A helical phenylalanine lay at the heart of the site on MJ0298, an uncharacterized protein from Methanocaldococcus jannaschii, surrounded by side chains from a nanobody's framework and all three of its binding loops (CDRs). Every structure and outcome here was computed, and none was tested in the laboratory.

Target sequence: MKALILYKSIHHKNTEKIAKTIADELNADIYNIDKVSPDIIENYDLIGFGSGIYFGKHHKSIFKFLDKISKTNKKAFIFSTAGFPFLKSMFHKELRDKLKSKGFEILGEFCCKGYHTYGIFKLFGGLNKNHPNEDDIKKAKEFAKSILKN

Starting nanobody: EVQVVESGGGLVQPGGSLRLSCAASGFTPSQILLLMGWYRQAPGNQHERVAIIDRDGDTDYPDSVKGRFTISRDNAKNTGYLQMNSLKSEDTAVYYCATLVINSGKTYTVYWGQGTQVTVSS

Folding the sequences together gives this model.
């Protein structure tokens, strides 16, 4: 199964760190989603999509990319870094729905804490200092291995 | 409307202890209390953050109180606590509870209490 990871990472490289971890475990090609054409997905069987969570959903770049894709029967997985990973189901809803509408079979979803220092979170000294940490990386590796078993 | 009420302040001798409570109430079904924090302000000083706790129980403290103060929370009651031990005169301040609430999974609001006075004096 030839795998590709497409990500958008803005603050503190939170999502990039997780994307690279997953890519290494899957032996996947990895790109910033802003730097590739939608046509790239035709070369792969499995596509991972990931970003930080902004206003309760993935970064708009992910959705803009998907808007340019025709329906497919490829496999996908979703990942994110967020302030509050226990809300993963809510945060991932829009991307999950969008991928299903494009015909993707979703094999799994992953979310871990990411470090946030902007806006209201400054009052709390930043959110999730030192995340993603070693335990988050271990969990990302375990997630990647679970995707391979599908 | 979410309301935050502190209690437990008072006058104590150096080396003594106090336990502050922060009760948050008035949540709608779409609101979730995410973080609780304690802040203090002495006359002539800026706010100092003294303890933060998330829903998972992960905490953060500045060096000035680490080892002496312990924050905890009861998620079922939306109540947080600050156990203050080995109190020093420099701990004298008004202590405020702040809460971070997410609304409908989309937006964040901070709610503050009115503050409770802690005075450490012989």
């Amino acid at each position: 199964m030839k795998a590709l990871i497409l990500y958008k990472s803005i603050h503190h490289k939170n999502t990039e760190k997780i994307a690279k971890t997953i890519a290494d475990e899957l032996n996947a090609d990895i790109y910033n989603i802003d730097k590739v054409s939608p046509d790239i997905i035709e070369n792969y069987d499995l596509i991972g999509f990931g970003s930080g969570i902004y206003f309760g959903k993935h970064h708009k770049s992910i959705f803009k990319f998907l808007d340019k894709i025709s329906k497919t029967n490829k496999k996908a997985f979703i990942f994110s870094t967020a302030g509050f990973p226990f809300l993963k189901s809510m945060f991932h809803k829009e991307l999950r729905d969008k991928l299903k509408s494009k015909g993707f079979e979703i094999l799994g979803e992953f979310c871990c804490k990411g470090y946030h220092t902007y806006g209201i979170f400054k009052l709390f000294g930043g959110l999730n200092k030192n995340h993603p940490n070693e335990d988050d990386i271990k969990k990302a590796k375990e997630f990647a291995k679970s995707i391979l078993k599908n | 409307e979410v309301q935050v009420v502190e209690s437990g302040g008072g006058l104590v001798q150096p080396g003594g202890s106090l336990r502050l409570s922060c009760a948050a109430s008035g949540f709608t079904p779409s609101q979730i209390l995410l973080l609780m924090g304690w802040y203090r302000q002495a006359p002539g000083n800026q706010h100092e953050r003294v303890a933060i706790i998330d829903r998972d129980g992960d905490t953060d403290y500045p060096d000035s109180v680490k080892g002496r103060f312990t924050i905890s929370r009861d998620n079922a009651k939306n109540t947080g606590y600050l156990q203050m031990n080995s109190l020093k005169s420099e701990d004298t301040a008004v202590y405020y509870c702040a809460t971070l609430v997410i609304n409908s999974g989309k937006t964040y609001t901070v709610y503050w209490g009115q503050g409770t006075q802690v005075t450490v004096s012989s």

Numbering runs sequentially along each chain and follows no antibody scheme. That phenylalanine, target F124, belonged to a hydrophobic stretch with I120, F121 and L123, while target F84, F86 and L87 offered more nonpolar surface on a loop. The nanobody covered both patches, and its acidic D54, D56 and D58 formed salt bridges with target K113.

## Step 1: D54->W/D58->N

The D54->W/D58->N mutant was predicted to bind about as well as the starting design, and was set aside. Both CDR2 positions lost their salt bridges to target K113, and the tryptophan only grazed target F84, F124, G126 and L127. Those charge pairs may have been dispensable while binder D56 remained.

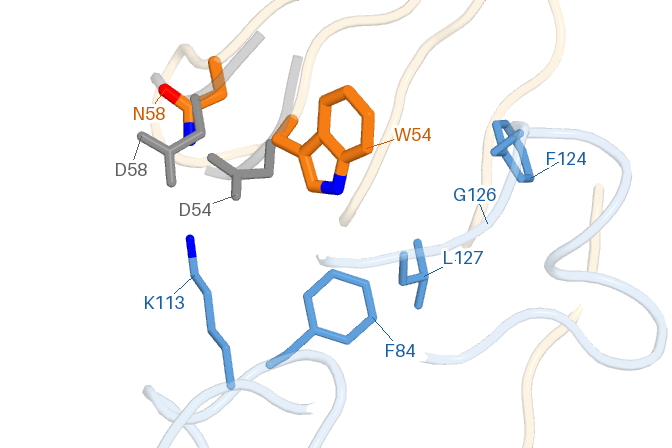
D54->W/D58->N is shown with old side chains in gray, new ones in orange, and target F84, K113, F124, G126 and L127 in blue. Throughout, dashed lines are the polar contacts of just the one model drawn; the text goes by what most predictions agree on, which may be fewer bonds.

## Step 2: L34->P

Relative to the starting design, L34->P made the nanobody a poorer predicted binder. This CDR1 leucine had rested against target F84 and F86, and with proline the complex could not be modelled reliably. Proline has less reach and restricts the backbone, so either packing or loop shape may have suffered. Leucine stayed.

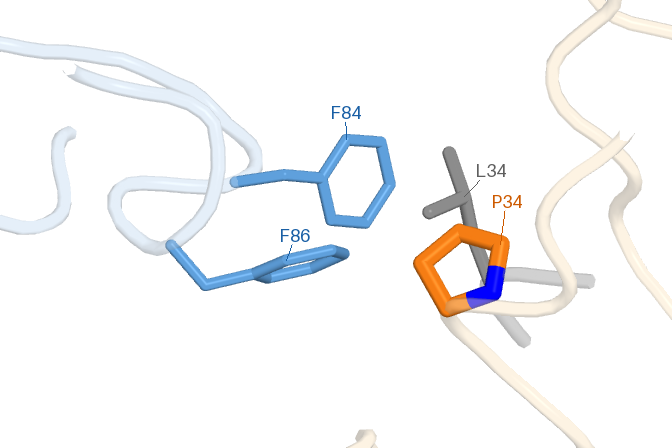
L34->P is shown beside target F84 and F86.

## Step 3: Y108->V

Y108->V in the binder weakened predicted binding and was dropped. The CDR3 tyrosine had bridged the two hydrophobic patches, touching target F84, I120 and F121. The mutant had no dependable placement on the target, plausibly because valine was too short to stand in for an aromatic ring.

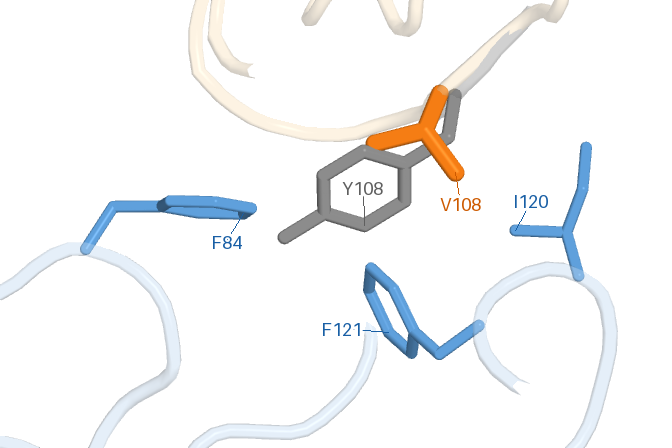
Y108->V is shown with target F84, I120 and F121.

## Step 4: I52->F

The I52->F mutant was expected to bind much as the starting design did. Either side chain at this CDR2 position lay against target F124, so the ring apparently offered nothing beyond the hydrophobic contact already there. Isoleucine was retained.

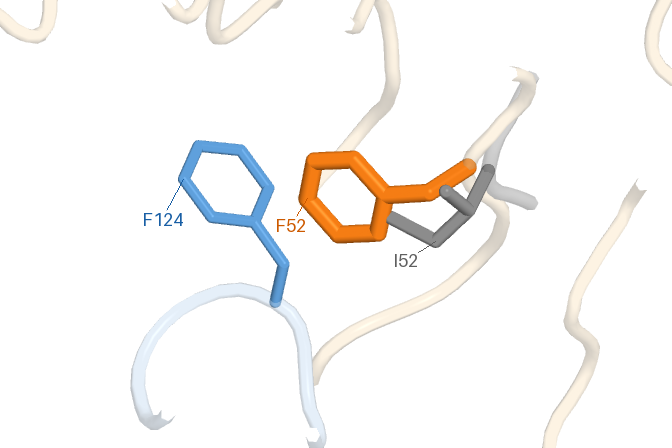
I52->F is shown next to target F124.

## Step 5: S104->F/Y108->L

Compared with the starting design, S104->F/Y108->L gave a poorer predicted binder and was discarded. In CDR3, S104 had made no lasting target contact, whereas Y108 had leaned on target F84, I120 and F121. No trustworthy arrangement emerged for the mutant. Step 3 made the missing tyrosine the likelier cause, although these replacements were not separated.

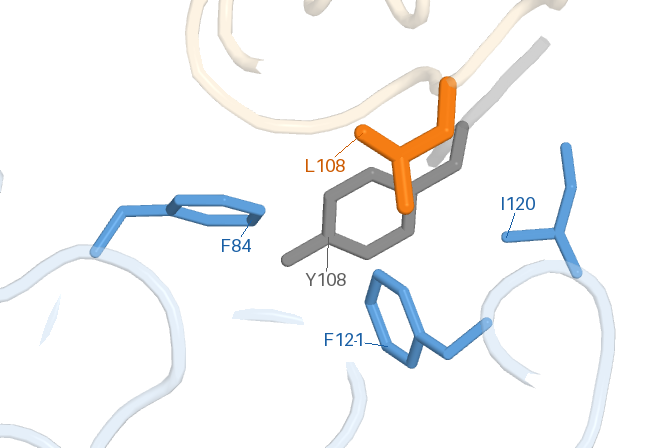
Y108->L is shown among target F84, I120 and F121.

## Step 6: T99->F

T99->F in the binder left predicted binding essentially as it was and was not adopted. This CDR3 threonine only brushed target F124, and phenylalanine did the same. A larger hydrophobic group generally helps only where it can be buried against something.

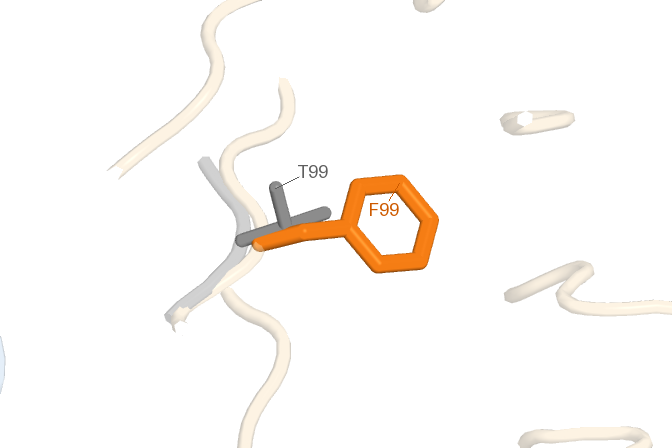
T99->F is shown with no target residue near enough to draw.

## Step 7: T109->V

The T109->V mutant was predicted to bind about as avidly as the starting design, which remained the best design so far. Exchanging a hydroxyl for a methyl preserved both the shape of this CDR3 residue and its glancing contact with target I120, suggesting that polarity mattered little here.

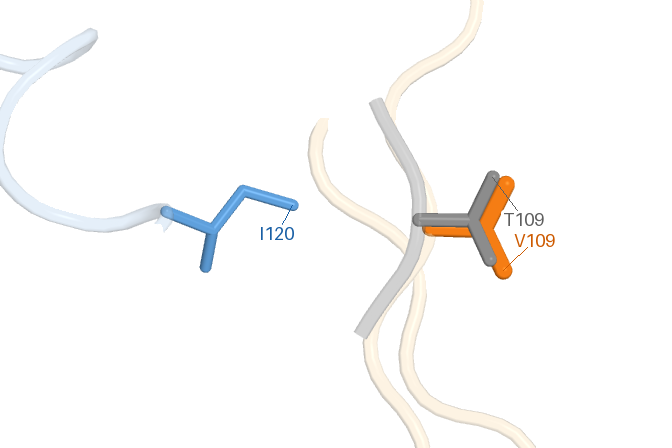
T109->V is shown near target I120.

## Step 8: L100->V

Relative to the starting design, L100->V lowered predicted affinity and was rejected. The CDR3 leucine had nestled among target F84, I120, F121 and F124, and the mutant could not be positioned with confidence. Valine is also hydrophobic but is a carbon shorter and branches nearer the backbone, so reach and shape probably mattered.

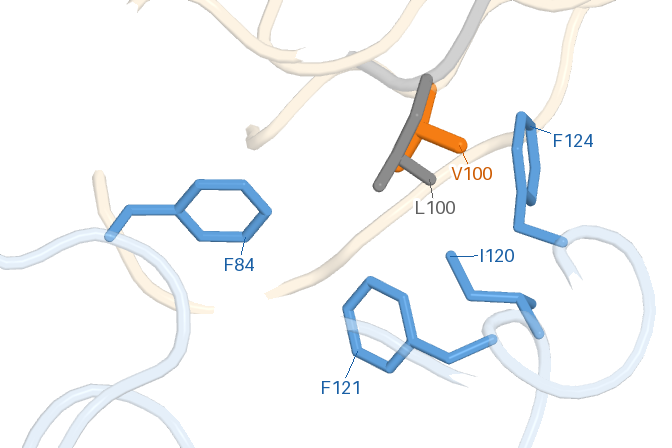
L100->V is shown amid target F84, I120, F121 and F124.

## Step 9: K106->G

K106->G in the binder slightly weakened predicted binding, so lysine stayed. It had skimmed target F55 and G56 from CDR3, while glycine formed a backbone-to-backbone hydrogen bond with G56. Elsewhere, binder I32 and L35 lost their packing with target F86 and L127 respectively, and binder D54 lost its salt bridge. Those losses may have outweighed the new bond.

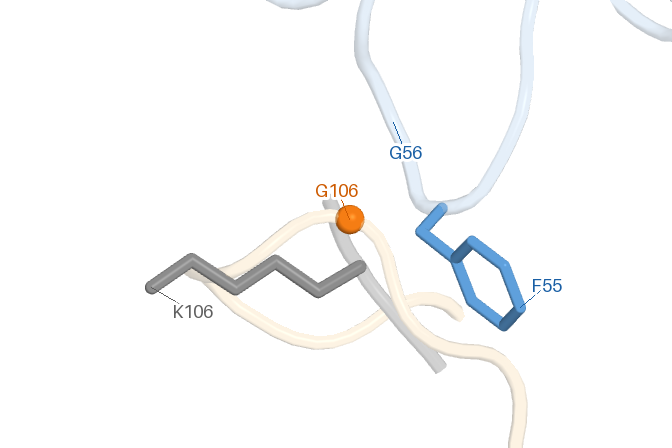
K106->G is shown beside target F55 and G56.

## Step 10: I32->V

The I32->V mutant was predicted, with some doubt, to bind less avidly than the starting design, and was not kept. The shorter CDR1 side chain still met target F86. Binder K106 gained contact with target F55, but binder Y108 parted from target F84, so any penalty may have been indirect.

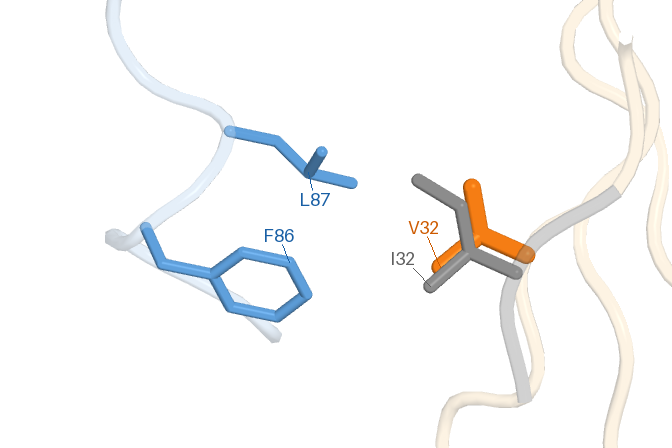
I32->V is shown with target F86 and L87.

## Step 11: R55->Y

Relative to the starting design, R55->Y made the nanobody a better predicted binder, and it became the best design so far. Both side chains at this CDR2 position pressed against target F86. An aromatic ring is a natural partner for phenylalanine, but the unchanged contact did not itself explain the gain.

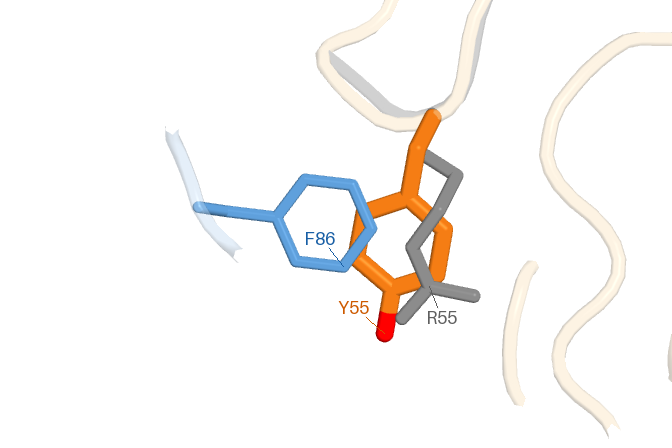
R55->Y is shown against target F86.

## Step 12: M36->I/T107->V

M36->I/T107->V in the binder strengthened predicted binding over the best design so far, and both replacements were carried forward. Neither position, in CDR1 and CDR3 respectively, touched the target consistently before or after, and binder L100 lost contact with target F84. The contacts therefore offered no explanation. An effect on loop shape was possible, but neither replacement could be credited alone.

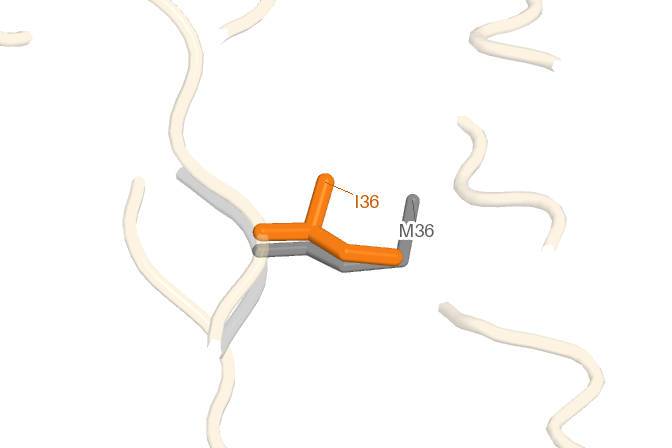
M36->I is shown with no target residue close enough to include.

## Step 13: I52->L/Y55->F

The I52->L/Y55->F mutant was expected to bind far less avidly than the best design so far, and was discarded. These CDR2 positions still met target F124 and F86 respectively. However, binder D56 lost its salt bridge to target K113, and binder K106 lost a hydrogen bond it had by then acquired with the backbone of target M90.

Binder R49 gained a hydrogen bond to the backbone of target F124, and binder L100 regained target F84, evidently without compensating. Two conservative replacements thus carried a large cost that could not be assigned to either.

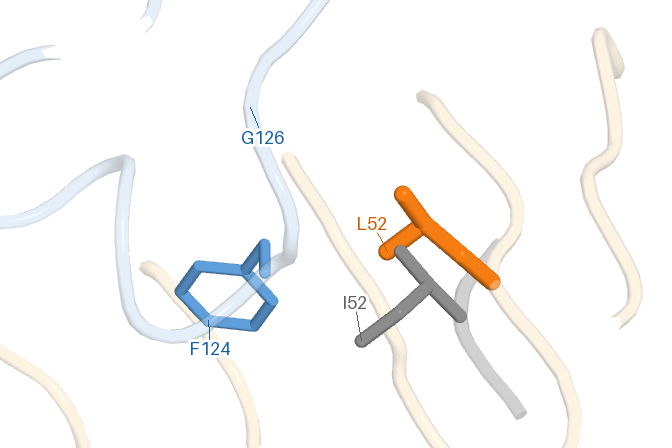
I52->L is shown with target F124 and G126.

## Step 14: A98->I

Relative to the best design so far, A98->I made a slightly better predicted binder and was kept. Alanine at the base of CDR3 had scarcely reached target F124, whereas isoleucine settled against both L123 and F124, probably filling spare room. Binder R49 and L100 picked up contacts with target G125 and F84 respectively. Binder W112 lost its contact with target L123, perhaps limiting the benefit.

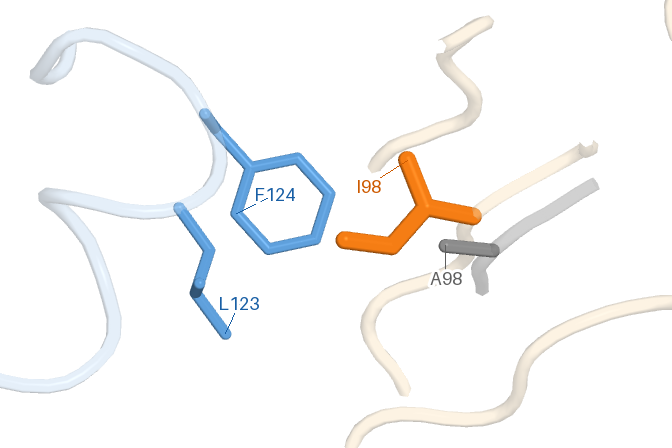
A98->I is shown beside target L123 and F124.

## Step 15: Y55->R/K106->G

Y55->R/K106->G in the binder left predicted binding about level with the best design so far, and was not adopted. Arginine kept the contact with target F86. Binder K106 had lain against target G56 and M90, hydrogen bonded to their backbones and formed a salt bridge with target E94; glycine merely grazed target F55 and G56.

Given steps 9 and 11, a loss would have been unsurprising. A new salt bridge from binder D60 to target K129 and packing of binder I102 against target F91 may have compensated.

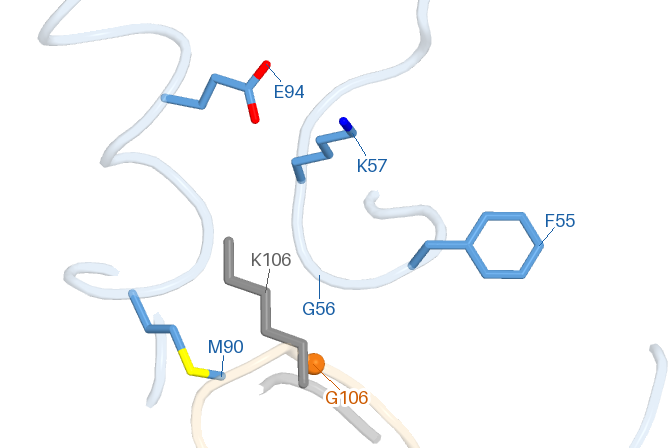
K106->G is shown with target F55, G56, K57, M90 and E94.

## Step 16: L35->N/D54->E

The L35->N/D54->E mutant was predicted to bind less avidly than the best design so far, and was dropped. In CDR2, glutamate preserved the salt bridge to target K113. In CDR1, leucine had touched target F84, F124 and L127, but asparagine kept only F124. Among other shifts, binder I32 left target F86, and target K129 paired with binder D60 while lying near the like charge of binder R49. A polar amide in hydrophobic surroundings was a plausible cause, though it was not tested alone.

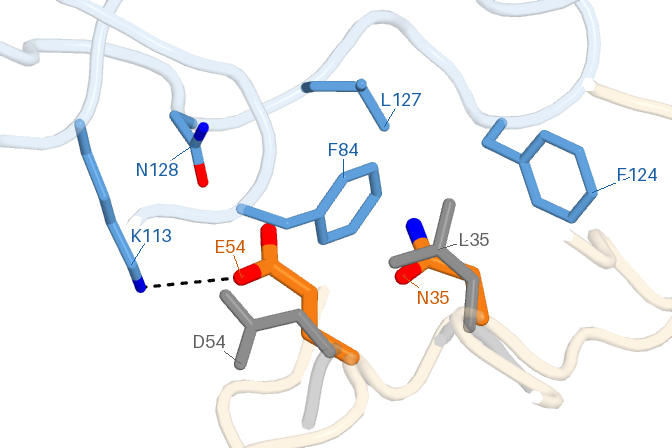
L35->N/D54->E is shown with target F84, K113, F124, L127 and N128.

## The resulting design

The best design overall carried M36->I/R55->Y/A98->I/T107->V. It was predicted to bind far better than the starting nanobody, with moderate confidence in the modelled interface.

Final nanobody: EVQVVESGGGLVQPGGSLRLSCAASGFTPSQILLLIGWYRQAPGNQHERVAIIDYDGDTDYPDSVKGRFTISRDNAKNTGYLQMNSLKSEDTAVYYCITLVINSGKVYTVYWGQGTQVTVSS

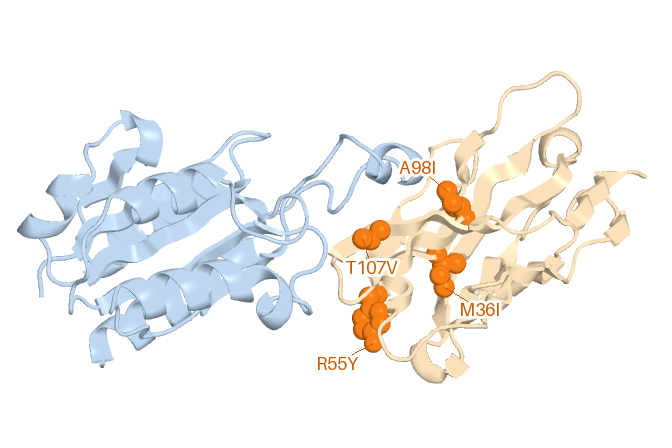
The whole final complex is shown with the target in pale blue, the binder in pale orange, and side chains that differ from the start as orange spheres.

## What this target wanted

The predictions favored broad hydrophobic coverage of the target's F84 and F86 loop and its I120 to F124 helix. On the binder, that meant leucines at 34 and 100, tyrosine at 108, and probably leucine at 35 and isoleucine at 32. Position 52 accepted isoleucine or phenylalanine against target F124, and isoleucine at 98 added a little. Tyrosine at 55 helped as a single replacement, while I36 and V107 helped as a pair without steady target contact.

Around that core, the favored design kept acidic CDR2 residues facing target K113 and binder K106 facing target E94, although some of these charges could be lost in combined replacements at no clear cost. Extra hydrophobicity at binder 99 or 109 brought nothing. The predictions argued against shortening the side chains that bridged the two patches, placing proline at 34, or making the paired replacements L35->N/D54->E and, especially, I52->L/Y55->F.